# Mutating a nanobody against a putative AraC family transcriptional regulator

The target was a putative AraC family transcriptional regulator from Paenibacillaceae.

Target sequence: MVLELQRYMEWRYSESITVRSLAAQVHLTPSYLIRLFKEHTGYTPGQYLLRIRLKAAARYLQESDLPIKAIAEKIGFNSIHYFTRRFKHQYGDSPASWRKKLVI

Starting nanobody, numbered sequentially along the chain: QVQLVESGGGLVQPGGRLRLSCAASGFILPPEVMQWYRQSPGTERELVAAIYTEDGETDYGDSVKGRFTISRDNAKTTVYLEMNSLKPEDTATYYCSAIADAEHYWGRGTQVTVSS

The two are predicted to dock like this:
Amino acid sequence: MVLELQRYMEWRYSESITVRSLAAQVHLTPSYLIRLFKEHTGYTPGQYLLRIRLKAAARYLQESDLPIKAIAEKIGFNSIHYFTRRFKHQYGDSPASWRKKLVI
Amino acid sequence: QVQLVESGGGLVQPGGRLRLSCAASGFILPPEVMQWYRQSPGTERELVAAIYTEDGETDYGDSVKGRFTISRDNAKTTVYLEMNSLKPEDTATYYCSAIADAEHYWGRGTQVTVSS
Repeated sequence: MVLELQRYMEWRYSESITVRSLAAQVHLTPSYLIRLFKEHTGYTPGQYLLRIRLKAAARYLQESDLPIKAIAEKIGFNSIHYFTRRFKHQYGDSPASWRKKLVI
Repeated sequence: QVQLVESGGGLVQPGGRLRLSCAASGFILPPEVMQWYRQSPGTERELVAAIYTEDGETDYGDSVKGRFTISRDNAKTTVYLEMNSLKPEDTATYYCSAIADAEHYWGRGTQVTVSS
């Protein structure tokens, strides 16, 4: 059940995914799904999705010349400011700075 | 059901001040960030201010920095925007926004009009 949702989120991370939509897929209440998902993974569904999206952002930064705003939109972020902050928390630098520091 | 309800908008003269409030309810998990956006007719919504729950850090749009202040109450259920030295260019619909568990939520907005 949780593993199945993890695979679904990894496949569709760029789409609108909500706790309510995930809970509906497995016939649980949103509150119960949050607890169950966190017990199994250590993250809420939203925290898990965020980690997937940020990892995808890192790949786009390495593999393309797409503008930061375009990357944020492509991976499912609605706020470039929130994306930039969360990326910095996870990777230690802003997306732009992190991309500049890549060494081949 | 998540609700974000803005209040405190109105008509004010240039150089004036207003305080906007956003009452938040219905979140299963607390918001990670609370924000104010604004939009004038014919333009895109722009970030005005943000406050982050984890560390209380704030961020501001360039056009309002030094004039506007975002804050929240101790229960983190109400977010404020203190607007000082208001200009006609600040005329817009102001929207409260929140991000919780990767979901982006919006209020209905409150109108601020700065005119002599």

All structures and effects described here were computed, not measured.

## Round 1: Position 32

The variant with E to L at position 32 showed greatly reduced predicted binding. In the starting design, this CDR1 glutamate lay against target Y82 and hydrogen-bonded to it. Leucine can cover an aromatic ring but has no polar group, so the lost bond may have mattered, although the mutant could not be placed reliably on the target. The starting design remained the current lead.

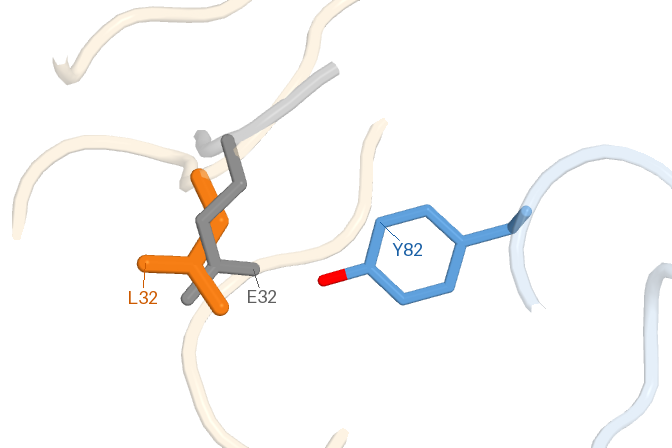
E to L at position 32 is shown beside target Y82, with the old side chain in gray, the new one in orange and the target in blue. Each close-up shows one of several predicted models, with close polar atoms joined by dashes; some don't hold up in repeat predictions, and the text doesn't count them.

## Round 2: Position 101

Compared with the current lead, the binder carrying D to W at position 101 showed a large loss of predicted affinity. The CDR3 aspartate had hydrogen-bonded to target T44 and to the backbone of target G46, against which it also rested. A bulky indole probably could not reproduce that close polar fit. No convincing complex emerged, and the mutation was dropped.

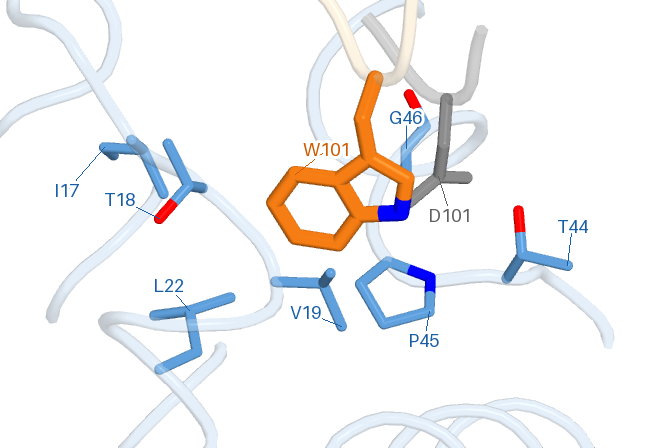
D to W at position 101 is shown with target residues including T18, V19, T44 and G46.

## Round 3: Positions 28, 33 and 99

Introduced together, I to Y at position 28, V to P at position 33 and I to V at position 99 produced a large loss in modelled binding. In CDR1, I28 had touched target P30, while V33 joined I99 of CDR3 against target Y82. The mutations reshaped these nonpolar contacts all at once, and with no dependable model of the complex, none could be singled out. All were discarded.

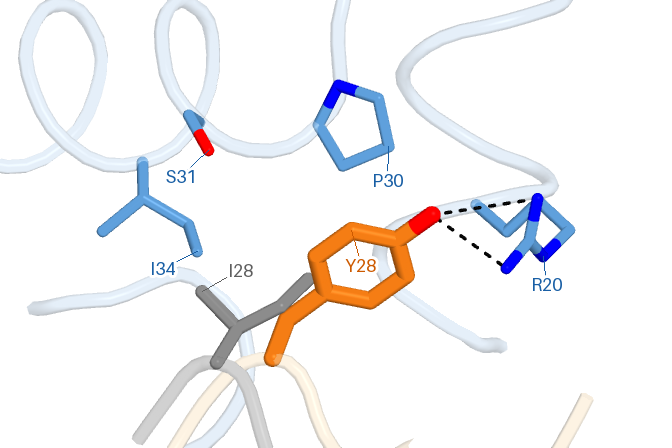
I to Y at position 28 is shown with target R20, P30, S31 and I34.

## Round 4: Position 101

Carrying D to M at position 101, the binder was predicted to attach far less firmly. Methionine is slimmer and more flexible than tryptophan, yet it too left the binding geometry uncertain. This suggested that the missing carboxylate, with its hydrogen bonds to target T44 and G46, mattered beyond any question of bulk. Aspartate stayed.

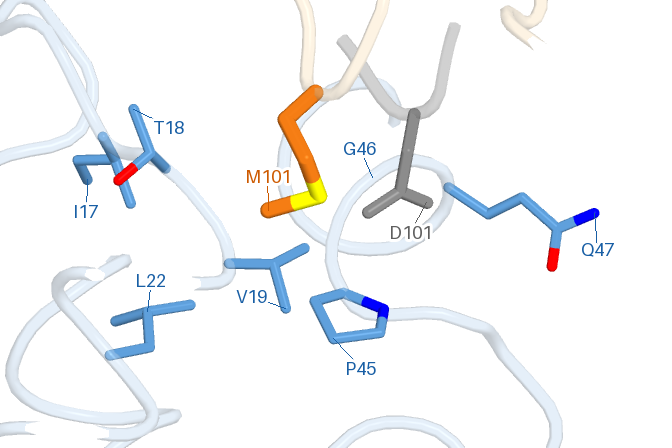
D to M at position 101 is shown with target residues including V19, P45, G46 and Q47.

## Round 5: Position 103

The variant with E to H at position 103 showed reduced predicted binding. Both side chains at this CDR3 position rested on target T18, so the contacts did not explain the difference. Loss of the negative charge was one possible cause. The current lead was retained.

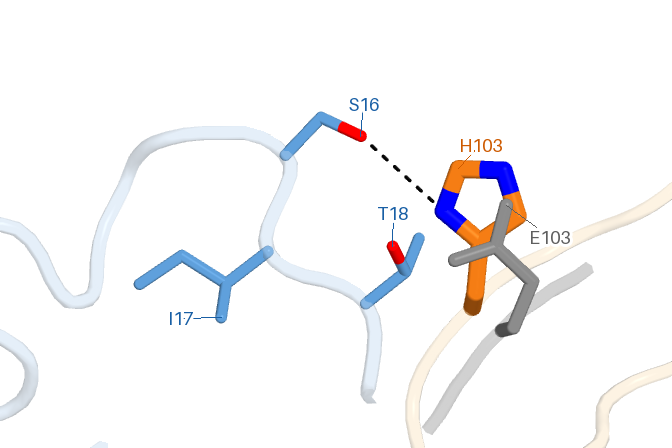
E to H at position 103 is shown with target S16, I17 and T18.

## Round 6: Position 35

Relative to the current lead, the binder carrying Q to Y at position 35 showed a gain in predicted affinity. The CDR1 glutamine had only grazed target S79, whereas tyrosine also reached target H81 and Y82. These contacts were light, but the larger, stiffer side chain may have filled space beside the target's rings. The variant became the current lead.

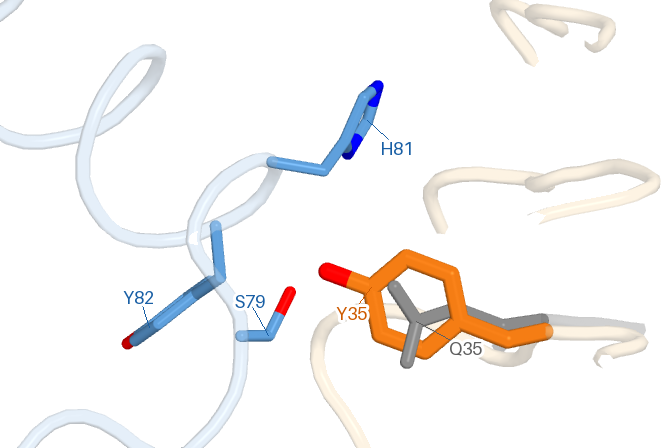
Q to Y at position 35 is shown with target S79, H81 and Y82.

## Round 7: Position 101

Introduced into the current lead, D to I at position 101 produced a large loss in computed binding. Isoleucine put a branched hydrocarbon where aspartate had hydrogen-bonded to target T44 and the G46 backbone, plausibly leaving those polar groups without a partner. The variant had no well-defined position on the target and was set aside.

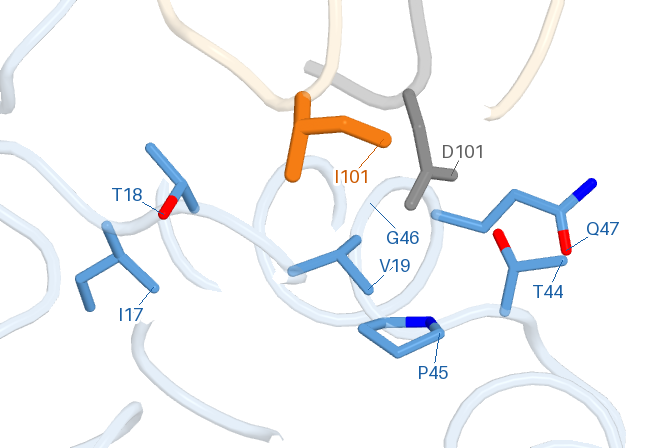
D to I at position 101 is shown with target residues including T44, P45, G46 and Q47.

## Round 8: Position 32

With E to P at position 32, the binder was expected to hold the target much less firmly. In the current lead, E32 formed a salt bridge with target R86 besides its hydrogen bond and packing with target Y82. Proline, like leucine earlier, offers neither polar interaction, and it could also have distorted CDR1. No trustworthy complex was obtained, and the mutation was not kept.

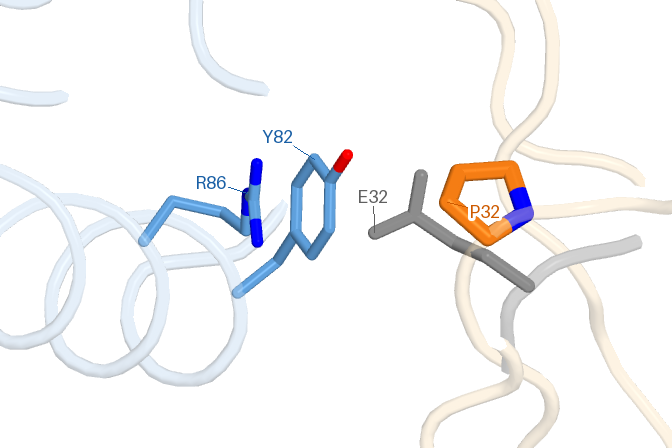
E to P at position 32 is shown with target Y82 and R86.

## Round 9: Positions 32, 52 and 103

The variant combining E to D at position 32, Y to W at position 52 and E to D at position 103 showed improved predicted binding. The shorter acids preserved the existing contacts, D32 with target Y82 and R86, and D103 with target T18.

In CDR2, W52 gave up the tyrosine's hydrogen bond to target H81 but spread across target Y82 as well as H81 and R85. Binder Y35 meanwhile acquired its own hydrogen bond to H81. A broad indole suits a surface of aromatic rings and arginine, although this round alone could not apportion the gain. All three mutations were carried forward.

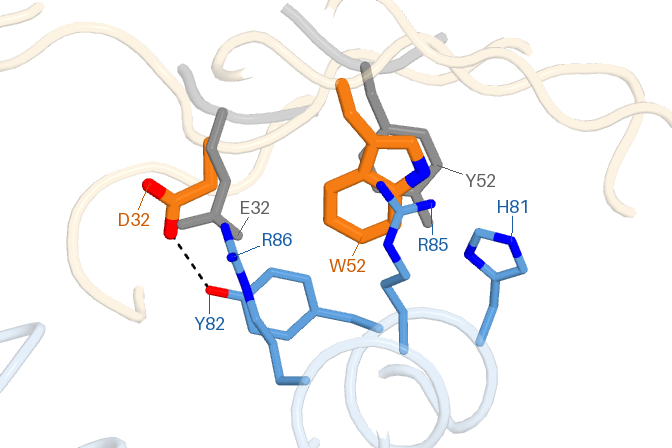
Y to W at position 52 and E to D at position 32 are shown with target H81, Y82, R85 and R86.

## Round 10: Position 28

Compared with the current lead, the binder carrying I to P at position 28 showed essentially no change in predicted affinity. Proline kept the contact with target I34 and exchanged target P30 for S31, while binder D103 picked up target V19. One set of packing contacts apparently served about as well as the other, and isoleucine was retained.

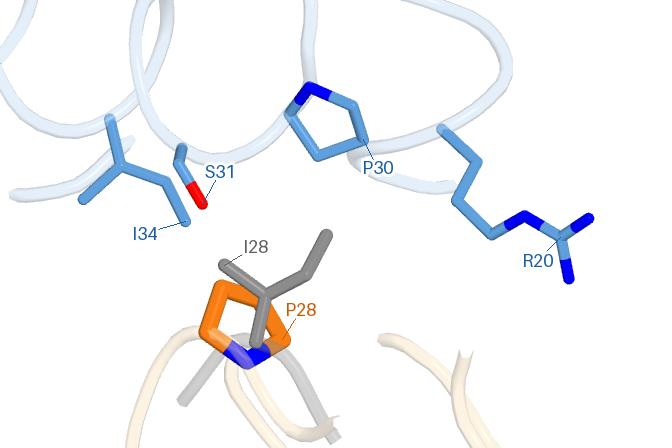
I to P at position 28 is shown with target R20, P30, S31 and I34.

## Round 11: Position 102

Placed in the current lead, A to S at position 102 produced a gain in modelled binding. The CDR3 alanine had merely brushed target G46 and L49. Serine settled against G46 and hydrogen-bonded to its backbone, and neighbouring binder D101 gained a bond to the backbone of target Q47. Because glycine leaves the main chain accessible, a small hydroxyl-bearing residue seemed well suited here. This variant became the current lead.

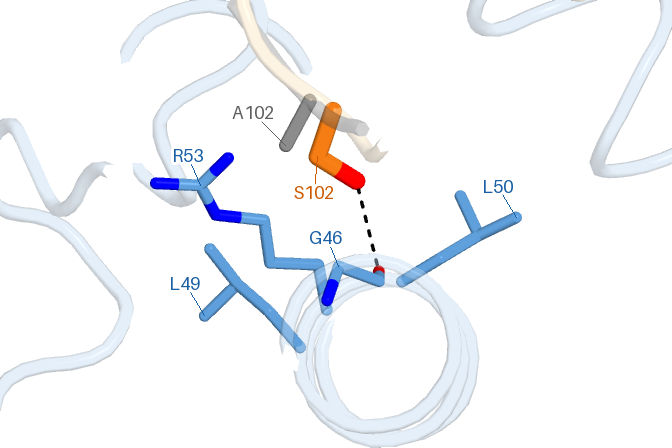
A to S at position 102 is shown with target G46, L49, L50 and R53.

## Round 12: Position 28

Carrying I to L at position 28, the binder was predicted to attach about as firmly as before. Leucine lay against target P30 and I34 just as its isomer had. Together with the proline result, this suggested that the patch accepted several aliphatic shapes. The current lead was unchanged.

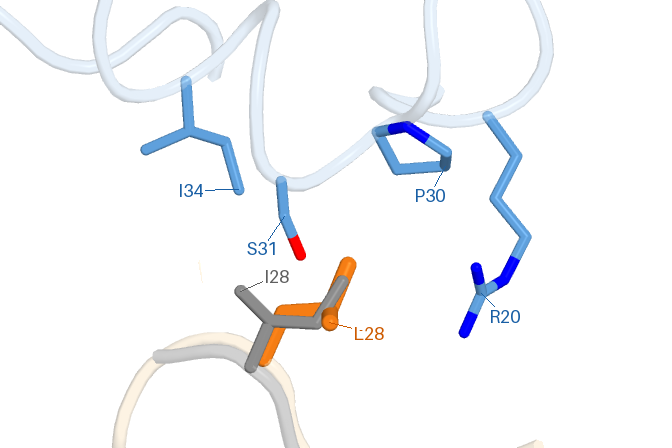
I to L at position 28 is shown with target R20, P30, S31 and I34.

## Round 13: Positions 29, 54 and 55

The variant with L to P at position 29, E to L at position 54 and D to R at position 55 showed sharply reduced predicted binding. In CDR1, L29 had nestled against target I34 and T44. In CDR2, E54 had skimmed target H89, and D55 had formed a salt bridge with target R85.

Arginine would turn that attraction into repulsion, and proline might have disturbed CDR1. Neither explanation was isolated, and the variant's placement was unreliable. None of the mutations was kept.

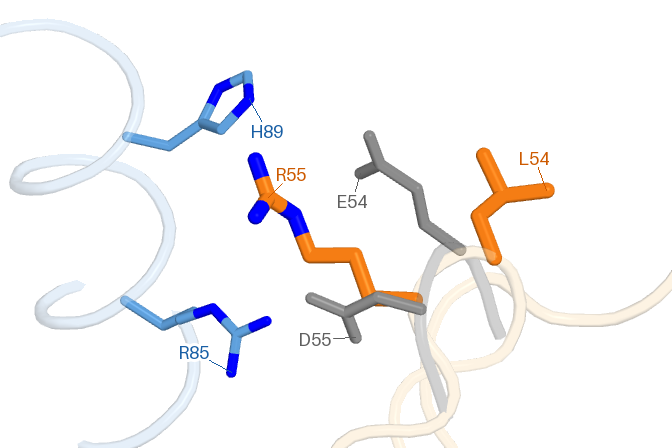
D to R at position 55 and E to L at position 54 are shown near target R85 and H89, with the variant laid onto the earlier design's pose.

## Round 14: Position 29

Against the current lead, the binder carrying L to F at position 29 showed a large loss of computed affinity. Phenylalanine still met target I34 and T44, while binder D32 gained packing with target Y82 and binder Y35 a hydrogen bond to target S79. The contacts therefore did not account for the loss, though the rigid ring may have fitted less comfortably. Leucine stayed.

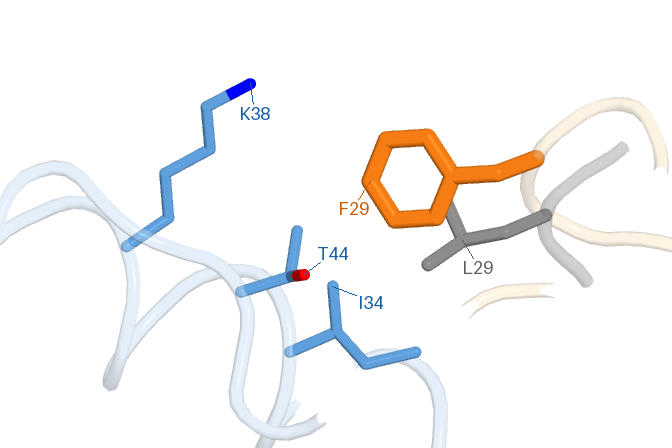
L to F at position 29 is shown with target I34, K38 and T44.

## Round 15: Positions 35, 52 and 57

Introduced together, Y to Q at position 35, W to Y at position 52 and E to D at position 57 produced a steep fall in predicted binding. Q35 only grazed target S79 and Y52 packed against target R85 alone, so both positions relinquished target H81 and Y82. Binder D59 also lost its hold on H81, and binder D101 its bond to target Q47.

In CDR2, D57 preserved the salt bridge with target R85, making the two reversions the likelier causes. The set was rejected.

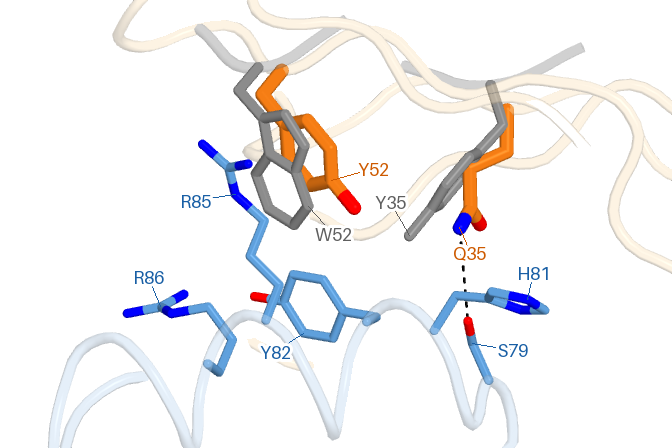
W to Y at position 52 and Y to Q at position 35 are shown with target S79, H81, Y82, R85 and R86.

## Round 16: Position 35

Carrying only Y to Q at position 35, the binder was expected to attach less firmly. Tyrosine had leaned on target H81 and hydrogen-bonded to it and to the backbone of target Y82, whereas glutamine scarcely reached H81. The loss was smaller than in round 15, implying that at least one other mutation had contributed there. Y35 was retained.

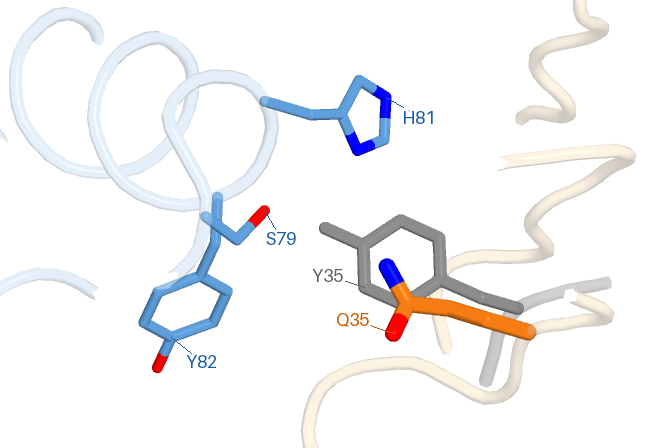
Y to Q at position 35 is shown with target S79, H81 and Y82.

## Round 17: Position 101

The variant with D to S at position 101 showed greatly reduced modelled binding. The hydrogen bonds to target T44 and the backbone of target G46 and Q47 gave way to glancing contacts with target V19 and G46, and binder S102 no longer packed against G46. A small polar group was apparently insufficient without the reach and charge of aspartate, which was kept.

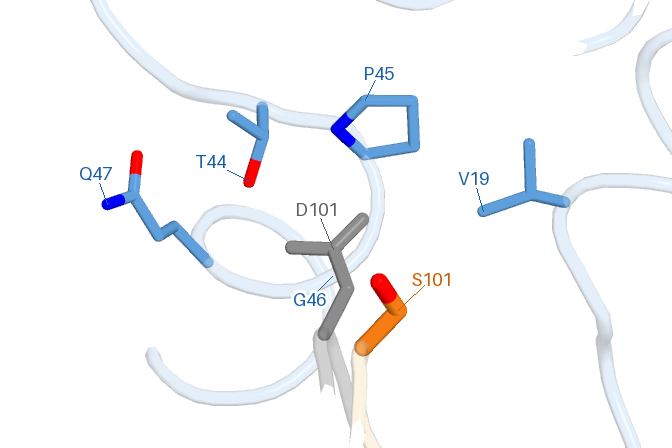
D to S at position 101 is shown with target V19, T44, P45, G46 and Q47.

## Round 18: Position 35

Compared with the current lead, the binder carrying Y to H at position 35 showed a loss of predicted affinity. Histidine made no persistent contact with the target. Although aromatic and able to form hydrogen bonds, it probably lacked the length to engage target H81 and Y82, much as glutamine did. Tyrosine stayed.

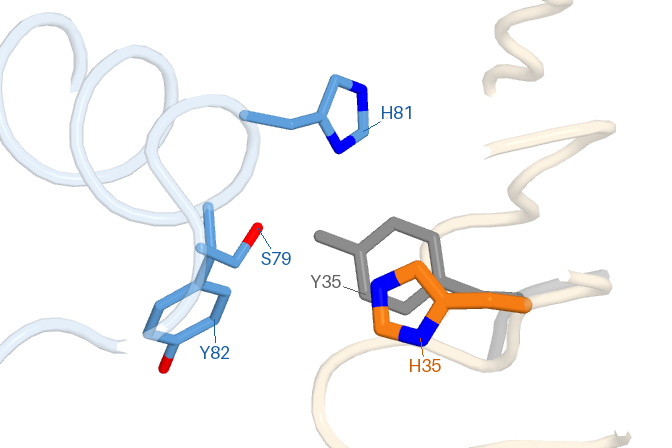
Y to H at position 35 is shown with target S79, H81 and Y82.

## Round 19: Position 52

Introduced alone into the current lead, W to Y at position 52 produced a large loss in predicted binding. The smaller ring kept its contact with target R85 but not with H81 or Y82. Binder D32 also lost its salt bridge to target R86, and binder Y35 its hydrogen bonds to target H81 and Y82. Tryptophan thus appeared both to cover this surface and to steady the surrounding polar contacts, and it was retained.

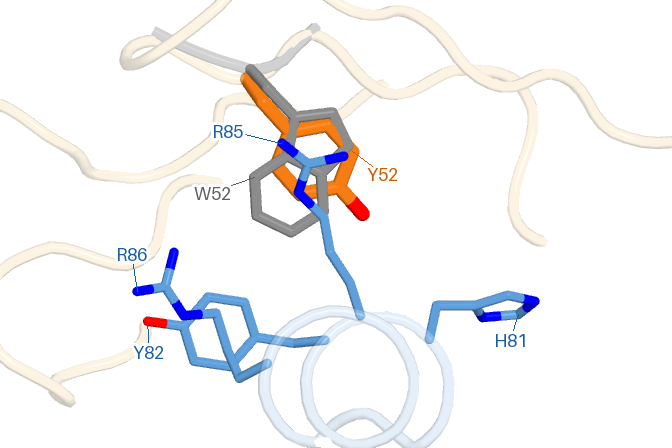
W to Y at position 52 is shown with target H81, Y82, R85 and R86.

## The resulting design

The best design was the lead established in round 11, which was predicted to bind far better than the starting nanobody. It carried E to D at position 32, Q to Y at position 35, Y to W at position 52, A to S at position 102 and E to D at position 103.

Final sequence: QVQLVESGGGLVQPGGRLRLSCAASGFILPPDVMYWYRQSPGTERELVAAIWTEDGETDYGDSVKGRFTISRDNAKTTVYLEMNSLKPEDTATYYCSAIADSDHYWGRGTQVTVSS

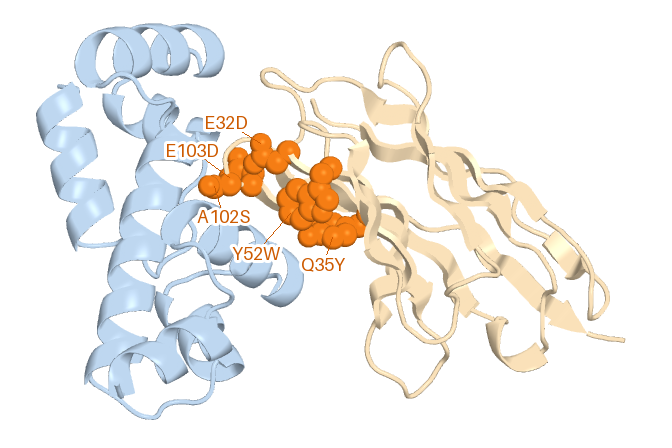
The whole final complex is shown with the target in pale blue, the binder in pale orange and the side chains that differ from the start as orange spheres.

## What the predictions favored

Around target H81 and Y82, the predictions favored large aromatic side chains on the binder: tryptophan at position 52 for broad packing and tyrosine at position 35 for reach and hydrogen bonding. Binder V33, L47, D59 and I99 completed this patch. Acids at binder positions 32, 55 and 57 paired with the nearby target arginines R85 and R86, though the last two positions were never mutated alone.

At target T44, G46 and Q47, the predictions favored short polar side chains that could bond to the backbone, namely aspartate at binder position 101 and serine at 102. Against target P30 and I34, they favored aliphatic residues, with isoleucine, leucine or proline tolerated at position 28 and leucine preferred at 29. At position 103, glutamate fared better than histidine, and aspartate kept the same contact.

The mutations to avoid were those that replaced binder D101, removed the acid at position 32, put smaller side chains at 35 or 52, or placed phenylalanine at 29.